# Mutating a minibinder against a bacterial RimI-like enzyme

The target was a bacterial ribosomal protein S18 acetylase RimI-like enzyme.

Target sequence: MRIEQVTLATSALIDSLCDLLIDSVHGGAAVGFLAPLVPTEAAAYWREVFGKLSAHQVLFVARHRGKVLGAVQLALCERDDGRHRAEVQKLLVLSTCQGQGLATMLMRELETFALAQGRQLLVLGADAGSKADSVYRHLGWQHAGEIPAYTKCPCGELHATAYFYKQLAALDTGR

Starting binder: SEREEFADELFDFLLASGGRRRDFMRMIPEAYRRAGLEHLREDPEFQEALREFIERNKDMLRED

Backbone model:
């Protein structure tokens, strides 16, 4: 298994990413889609993602024998007053691989990359009380608050979104 | 490469063990066999590859 930044949209990669997104949405993940999510909608999303990739929008995948087991995106803030921060987006792990530390590996790779890009603060939003909420707390992210009725889950219900932040170790040690 | 195939077999068994260190360690002889490297279990290159795999994947390995 390898965690890698991807930049080229091959058919095989798009198909595997579609399987990952559909698995996540149908498992109840609040990642911007209602269920059911069909393959053509998933493919359209990933083609849009690849079209937006740049020095300030990156995609990491965990890939094993050609299959994507997990993915995460990072948006590097381009505002003059925000070049120290970045936003983590769309952390996805296949249901068959959950609870085994793959999310931790993806997040550590992303933190290493963000620090290398001069980013010192990471932020994210997650479905409040979800498994994702628990993962971020375990990873040492700080809870910043909740916004009620912020996100519609795949079932169509409104859920609160919990917001988290993490200062990278270089900031906390006076670097 | 033979090291890449060995690492792929090790990862299959890492997933199969559920990340339990003891169970994973018991599966290592089979990882050598499936990679066609059974005759190289004492070879320093593949012992190093195993050590590197364990360190790289330590977040997916847990004590029993």
């Amino acid at each position: 298994m390898r965690i890698e930044q991807v930049t080229l949209a091959t058919s095989a990669l798009i198909d595997s990413l579609c399987d990952l997104l559909i698995d996540s949405v149908h498992g109840g993940a609040a990642v911007g889609f209602l269920a059911p999510l069909v393959p053509t909608e998933a493919a359209a999303y990933w083609r849009e993602v690849f079209g937006k990739l740049s020095a300030h929008q990156v995609l990491f995948v965990a890939r094993h024998r050609g299959k994507v087991l997990g993915a995460v995106q990072l948006a590097l803030c381009e505002r003059d007053d925000g070049r120290h921060r970045a936003e983590v987006q769309k952390l996805l792990v296949l249901s068959t691989c959950q609870g085994q530390g793959l999310a931790t590996m993806l997040m550590r790779e992303l933190e290493t990359f963000a620090l290398a890009q001069g980013r010192q603060l990471l932020v994210l939003g997650a479905d409040a009380g979800s498994k994702a909420d628990s993962v971020y707390r375990h990873l040492g992210w700080q809870h910043a608050g909740e916004i009620p009725a912020y996100t519609k889950c795949p079932c169509g219900e409104l859920h609160a979104t919990a917001y988290f932040y993490k200062q990278l170790a270089a900031l906390d040690t006076g670097r | 490469s033979e090291r890449e195939e060995f690492a792929d077999e090790l990862f299959d068994f890492l997933l199969a063990s559920g990340g339990r260190r003891r169970d994973f360690m018991r599966m290592i002889p089979e990882a050598y066999r499936r990679a066609g490297l059974e005759h190289l279990r004492e070879d320093p290159e593949f012992q190093e590859a195993l050590r590197e795999f364990i360190e790289r994947n330590k977040d997916m390995l847990r004590e029993d």

All structures and changes in binding described here were predicted by a computational model, and none was measured.

## N57H

N57, in the binder's third helix, lay in marginal contact with the target's M1 and M105. With histidine in its place, the modelled interface deteriorated sharply. The mutant had no reliable bound arrangement, so its contacts could not explain the loss. The starting design remained the baseline.

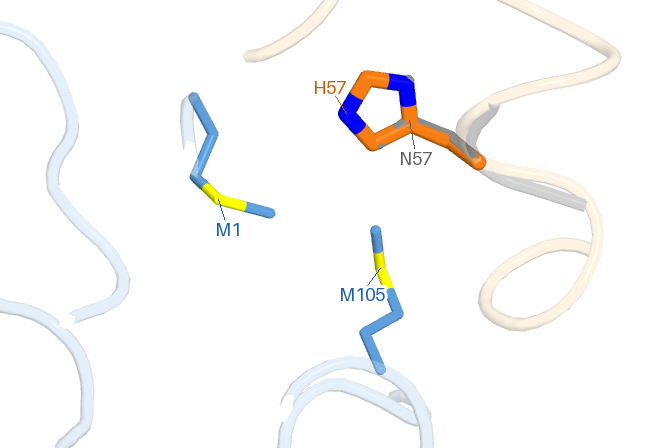
N57H overlaid on the baseline pose beside target M1 and M105, with the old side chain gray, the new one orange and target residues blue. Throughout, dashed lines are the polar contacts of just the one model drawn; a bond that most other predictions lack is treated as absent in the text.

## L15V

L15, in the binder's first helix, only grazed the target's Q100. Changing it to valine caused a large deterioration in the modelled interface and left the binder's placement uncertain. Valine is shorter and branches close to the backbone, which helices tolerate less well, so the damage may have come through the binder's own structure.

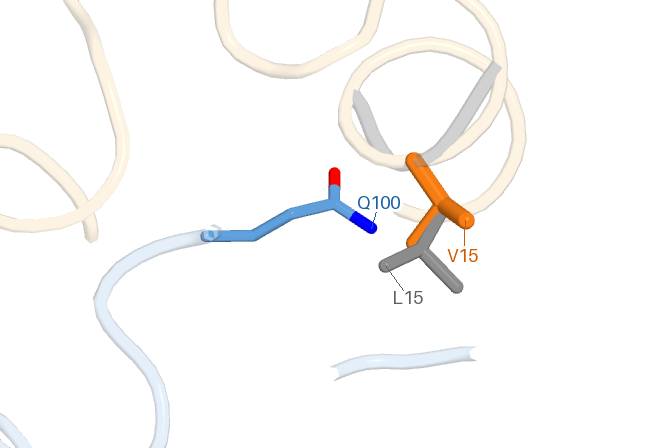
L15V overlaid on the baseline pose, with target Q100.

## E9Q, D12E and N57Q

The binder's E9 and D12 each formed a salt bridge with target R65, and D12 also hydrogen-bonded to target H64. N57 brushed the target's M1 and M105. The modelled interface deteriorated severely in this triple mutant, which could not be docked with confidence. Neutralizing one carboxylate and lengthening the other may have upset the pairing with R65, although N57Q could also have contributed.

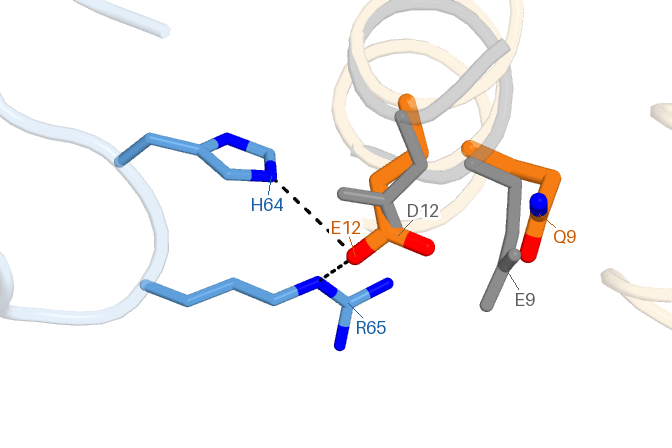
D12E and E9Q, with target H64 and R65.

## E5K, D8F and L15V

Along the first helix, E5 made a salt bridge with target R65, D8 rested against target H64 and R65, and L15 skimmed target Q100. Mutating them together made the modelled interface deteriorate greatly, and no dependable complex emerged. A lysine facing an arginine would be expected to repel it, but L15V had been very damaging alone, so the cost of the other mutations was unknown.

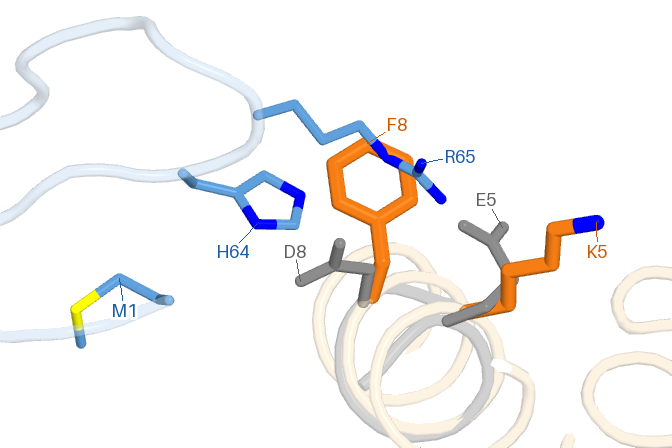
D8F and E5K overlaid on the baseline pose, with target M1, H64 and R65.

## L61I

L61 sat in the loop after the binder's third helix and had no lasting contact with the target. With isoleucine there, the modelled interface improved, and the mutant became the baseline. I61 made no steady contact either. Any benefit was presumably indirect, perhaps through the positioning of the neighboring binder residues D59 and M60.

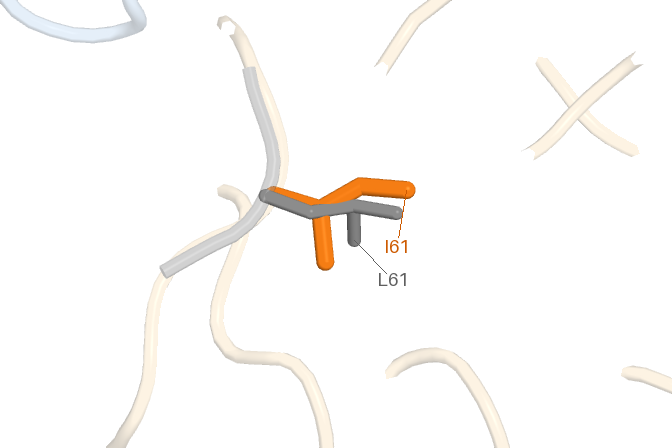
L61I, with no target residue close enough to draw.

## F11I, L15K and D59E

The binder's F11 packed against target M1, H64 and L69, while L15 lay at the fringe of target L69, C97 and Q100. In the third helix, D59 lay against target T104, M105 and R108, forming a salt bridge with the arginine. A steep deterioration of the modelled interface followed these mutations, with no credible binding mode. The loss of an aromatic ring, the added positive charge and the longer acid were all plausible causes.

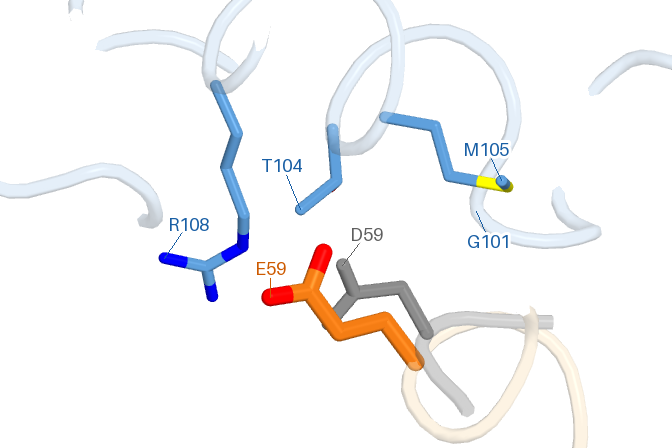
D59E overlaid on the baseline pose, with target G101, T104, M105 and R108.

## E9A

The binder's E9 was salt-bridged to target R65. When it was cut back to alanine, the modelled interface deteriorated, and the baseline was kept. A9 made only faint contact with the arginine. A methyl group has neither the reach nor the charge of glutamate, so the missing ion pair probably accounted for the loss.

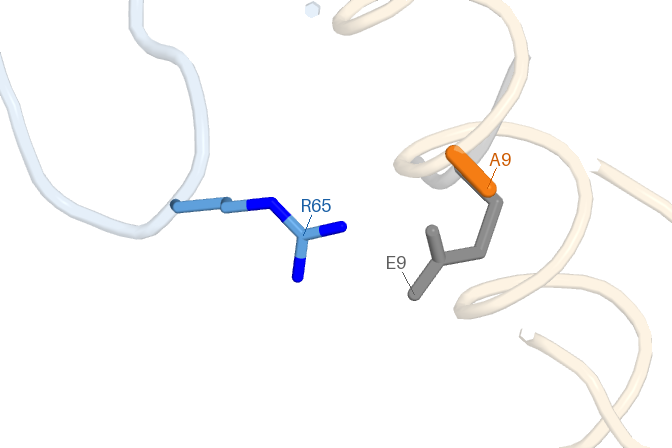
E9A, with target R65.

## E9A, R56Y and N57H

In the baseline, E9 paired with target R65, R56 held its positive charge close to that of target R2, and N57 lightly touched target M1 and M105. The modelled interface improved, and all three mutations were carried forward.

A9 again gave up the salt bridge. Y56, however, packed against the target's R2 and M105 and hydrogen-bonded to the backbone of its I3. H57 packed against the target's M1 and M105 and hydrogen-bonded to the M1 backbone. The likely gain was the exchange of charge repulsion for rings that offered both a packing surface and a polar group.

E9A and N57H had each been harmful alone, which pointed to R56Y or to cooperation among the mutations. R56Y was never tested by itself, so the credit could not be divided.

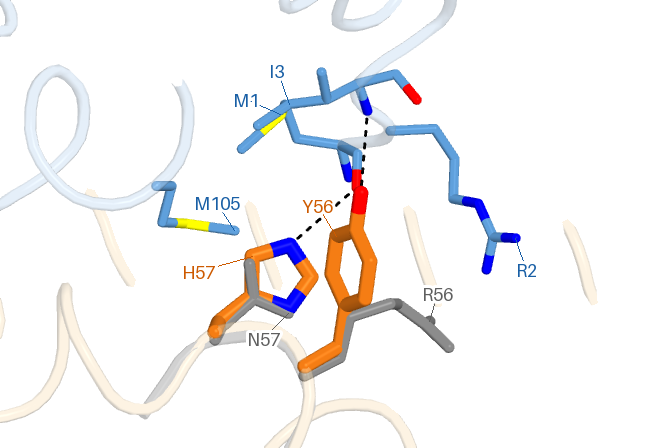
R56Y and N57H, with target M1, R2, I3 and M105.

## F11L, L15A and M60S

The binder's F11 lay against target M1, H64 and L69, and L15 just reached target C97 and Q100. M60, in the third helix, nestled against target Q100, G101, L102 and M105. With all three made smaller, the modelled interface deteriorated drastically and lost its defined geometry. Stripping nonpolar surface from both helices probably left too little packing, though no single mutation could be blamed.

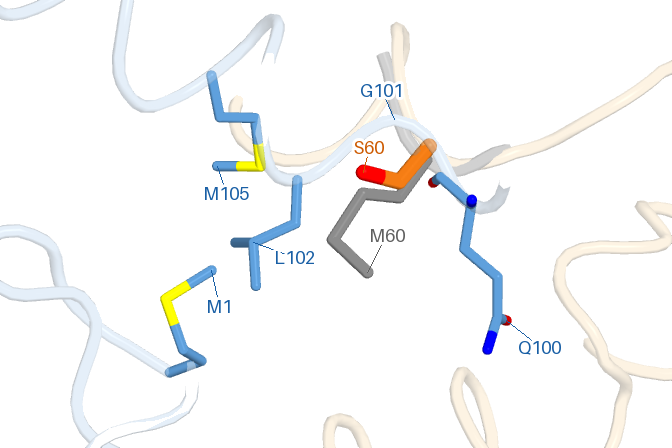
M60S overlaid on the baseline pose, with target M1, Q100, G101, L102 and M105.

## F6L

F6 belonged to the binder's first helix but made no persistent contact with the target. Leucine left the modelled interface essentially unchanged and was not adopted. L6 also stayed clear of the target, suggesting that the aromatic ring was dispensable here.

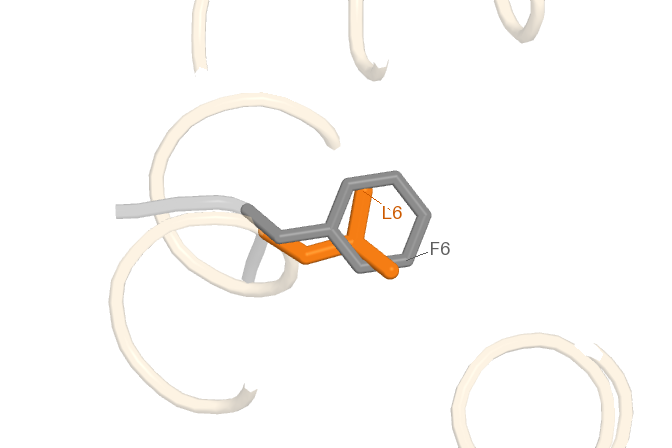
F6L, with no target residue near enough to show.

## Y56M

The binder's Y56 packed against target R2 and M105 and hydrogen-bonded to the backbone of target I3. On its replacement with methionine, the modelled interface deteriorated markedly. M56 merely brushed target M1 and M105, the hydrogen bond disappeared, and the binder's M60 lost its packing against target L102.

Methionine, like tyrosine, avoided a charge clash with R2, so removing the original arginine's charge was apparently not enough. The ring and its hydrogen bonding seemed to matter in their own right.

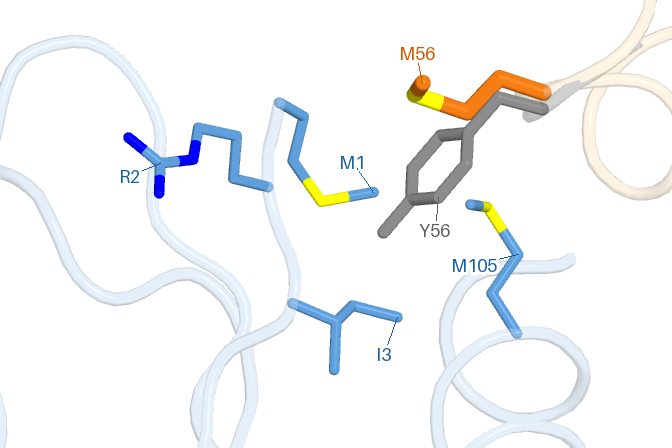
Y56M, with target M1, R2, I3 and M105.

## E42D

E42 lay in a binder loop, without steady target contact. The modelled interface held about level when it was shortened to aspartate, and the baseline stood. D42 kept the charge and likewise did not engage the target, which probably explained the indifference.

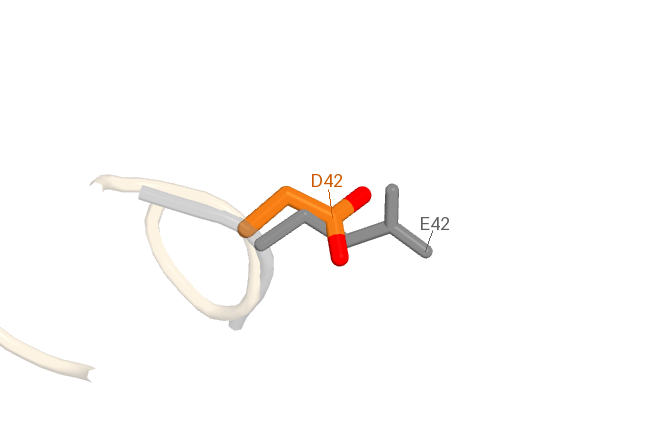
E42D, with no target residue within drawing range.

## E5S, L15P and M60W

The binder's E5 formed a salt bridge with target R65, L15 grazed target C97 and Q100, and M60 packed along target Q100 to L102 and against M105. This combination brought a large deterioration of the modelled interface, and the binder found no convincing position. Serine removed a charge, proline may have broken the first helix, and tryptophan may have been too bulky for the methionine's site.

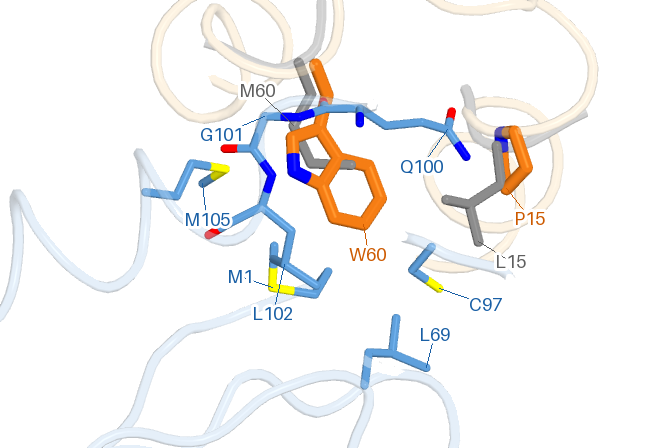
M60W and L15P overlaid on the baseline pose, with target M1, L69, C97, Q100, G101, L102 and M105.

## D12Q

The binder's D12 linked two adjacent target residues, hydrogen-bonding to H64 and forming a salt bridge with R65. Glutamine caused the modelled interface to deteriorate sharply, leaving no trustworthy pose. An amide can hydrogen-bond but cannot form an ion pair, and this one was also longer, so either charge or reach could have been responsible.

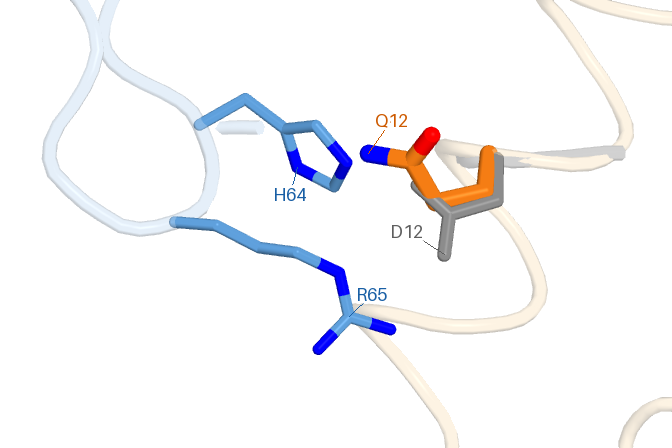
D12Q overlaid on the baseline pose, with target H64 and R65.

## D59Q

The binder's D59 rested on target T104 and R108 and formed a salt bridge with the latter. In the glutamine mutant, the modelled interface deteriorated severely and the bound orientation became unclear. Losing the charge opposite R108 was a likely cause. Length may also have mattered, since the charge-preserving D59E had fared badly too, though alongside other mutations.

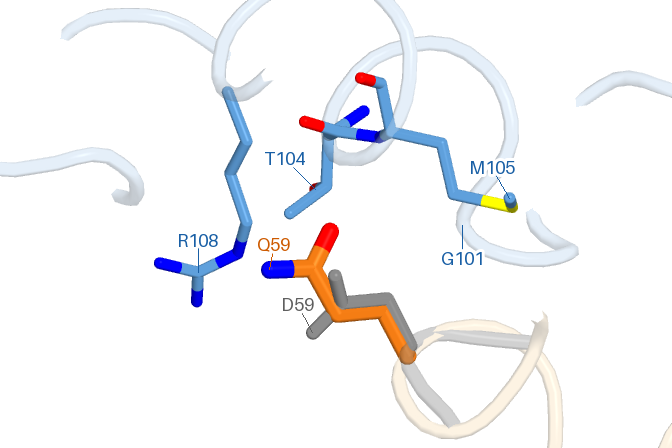
D59Q overlaid on the baseline pose, with target G101, T104, M105 and R108.

## D8Y, F11L and M60L

The binder's D8 lay against target H64 and R65, F11 against target M1, H64 and L69, and M60 against target Q100, G101, L102 and M105. Together, these mutations made the modelled interface deteriorate greatly, and the complex was no longer confidently predicted. Both leucines preserved nonpolar character but changed shape, while tyrosine put a bulky ring in place of a small acid. Their effects could not be separated.

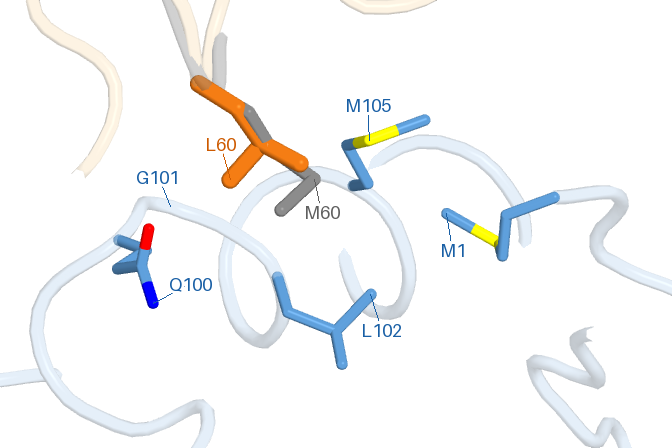
M60L overlaid on the baseline pose, with target M1, Q100, G101, L102 and M105.

## M60F

The binder's M60 fitted against the target loop at Q100 and G101 and the adjoining helix at L102 and M105. With phenylalanine, the modelled interface deteriorated. F60 kept these partners and also reached target M1, and the binder's D8 gained a salt bridge with target R65. However, the binder's H57 no longer packed against target M105. The rigid ring may have disturbed a fit that flexible methionine allowed, outweighing the new contacts.

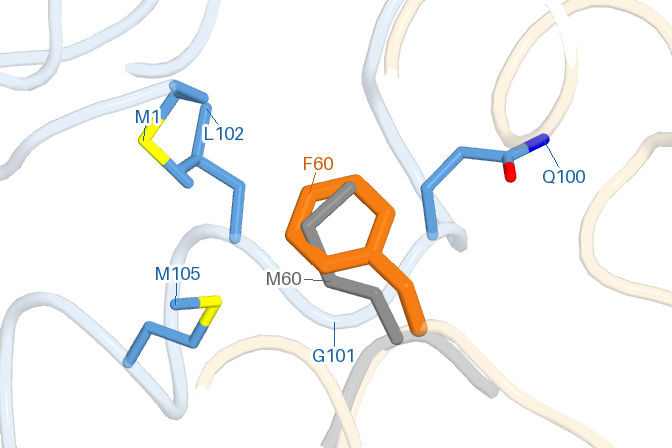
M60F, with target M1, Q100, G101, L102 and M105.

## D12N

D12N placed an amide of nearly the same size where the binder's aspartate had engaged target H64 and R65. The modelled interface deteriorated heavily, and no reliable pose remained. Because asparagine preserved the length, this result and that of D12Q suggested that the negative charge itself was needed.

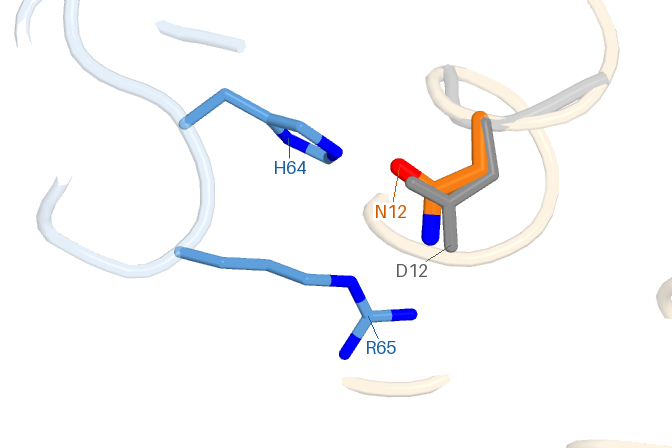
D12N overlaid on the baseline pose, with target H64 and R65.

## F13V

F13, in the binder's first helix, had no sustained contact with the target. The modelled interface improved with valine, and this mutant became the baseline. V13 made no steady contact either, so the contacts did not explain the gain. A change in the binder's internal packing was one possibility.

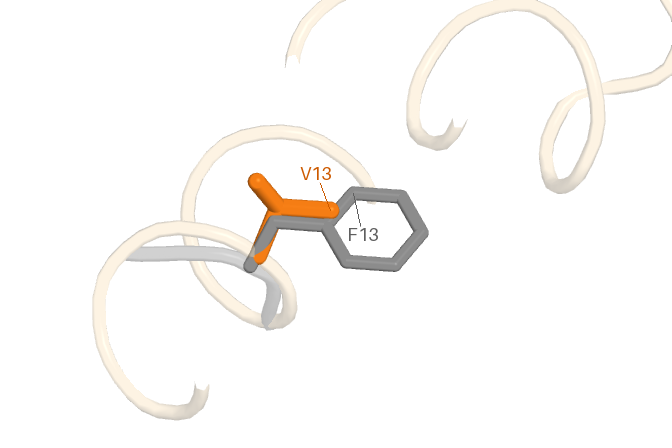
F13V, with no target residue close enough to appear.

## What the predictions favored

The best design carried E9A, F13V, R56Y, N57H and L61I. Its modelled interface was confidently predicted and greatly improved over the start.

Final binder: SEREEFADALFDVLLASGGRRRDFMRMIPEAYRRAGLEHLREDPEFQEALREFIEYHKDMIRED

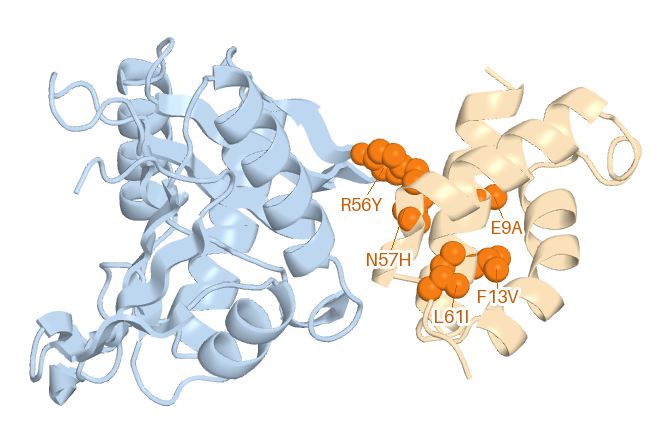
The whole final complex, with the target pale blue, the binder pale orange and the side chains that differ from the start as orange spheres.

The predictions favored a binder that met the target's R65 and R108 with acids. The clearest cases were aspartates at binder positions 12 and 59, where neutral amides were very costly. E5 and D8 also faced R65, although they were changed only in combinations. The E9 salt bridge helped but could be given up when Y56 and H57 came with the change.

Around the target's N-terminus and M105, the model preferred rings able both to pack and to hydrogen-bond to backbone: tyrosine at binder position 56, with histidine beside it at 57. Flexible, nonpolar methionine did best at binder position 60, against target Q100 to L102 and M105. F11 covered target M1, H64 and L69, but its individual importance was not tested. Away from the contacts, V13 and I61 were favored for reasons that remained unclear.

The predictions argued against neutralizing D12 or D59, replacing Y56 with methionine, putting a rigid ring at position 60, or introducing H57 alone. A positive charge beside target R2 also looked unfavorable. Finally, they favored leaving the binder's L15 in place: despite its slight contact with the target, every mutant that altered it was predicted to bind far worse.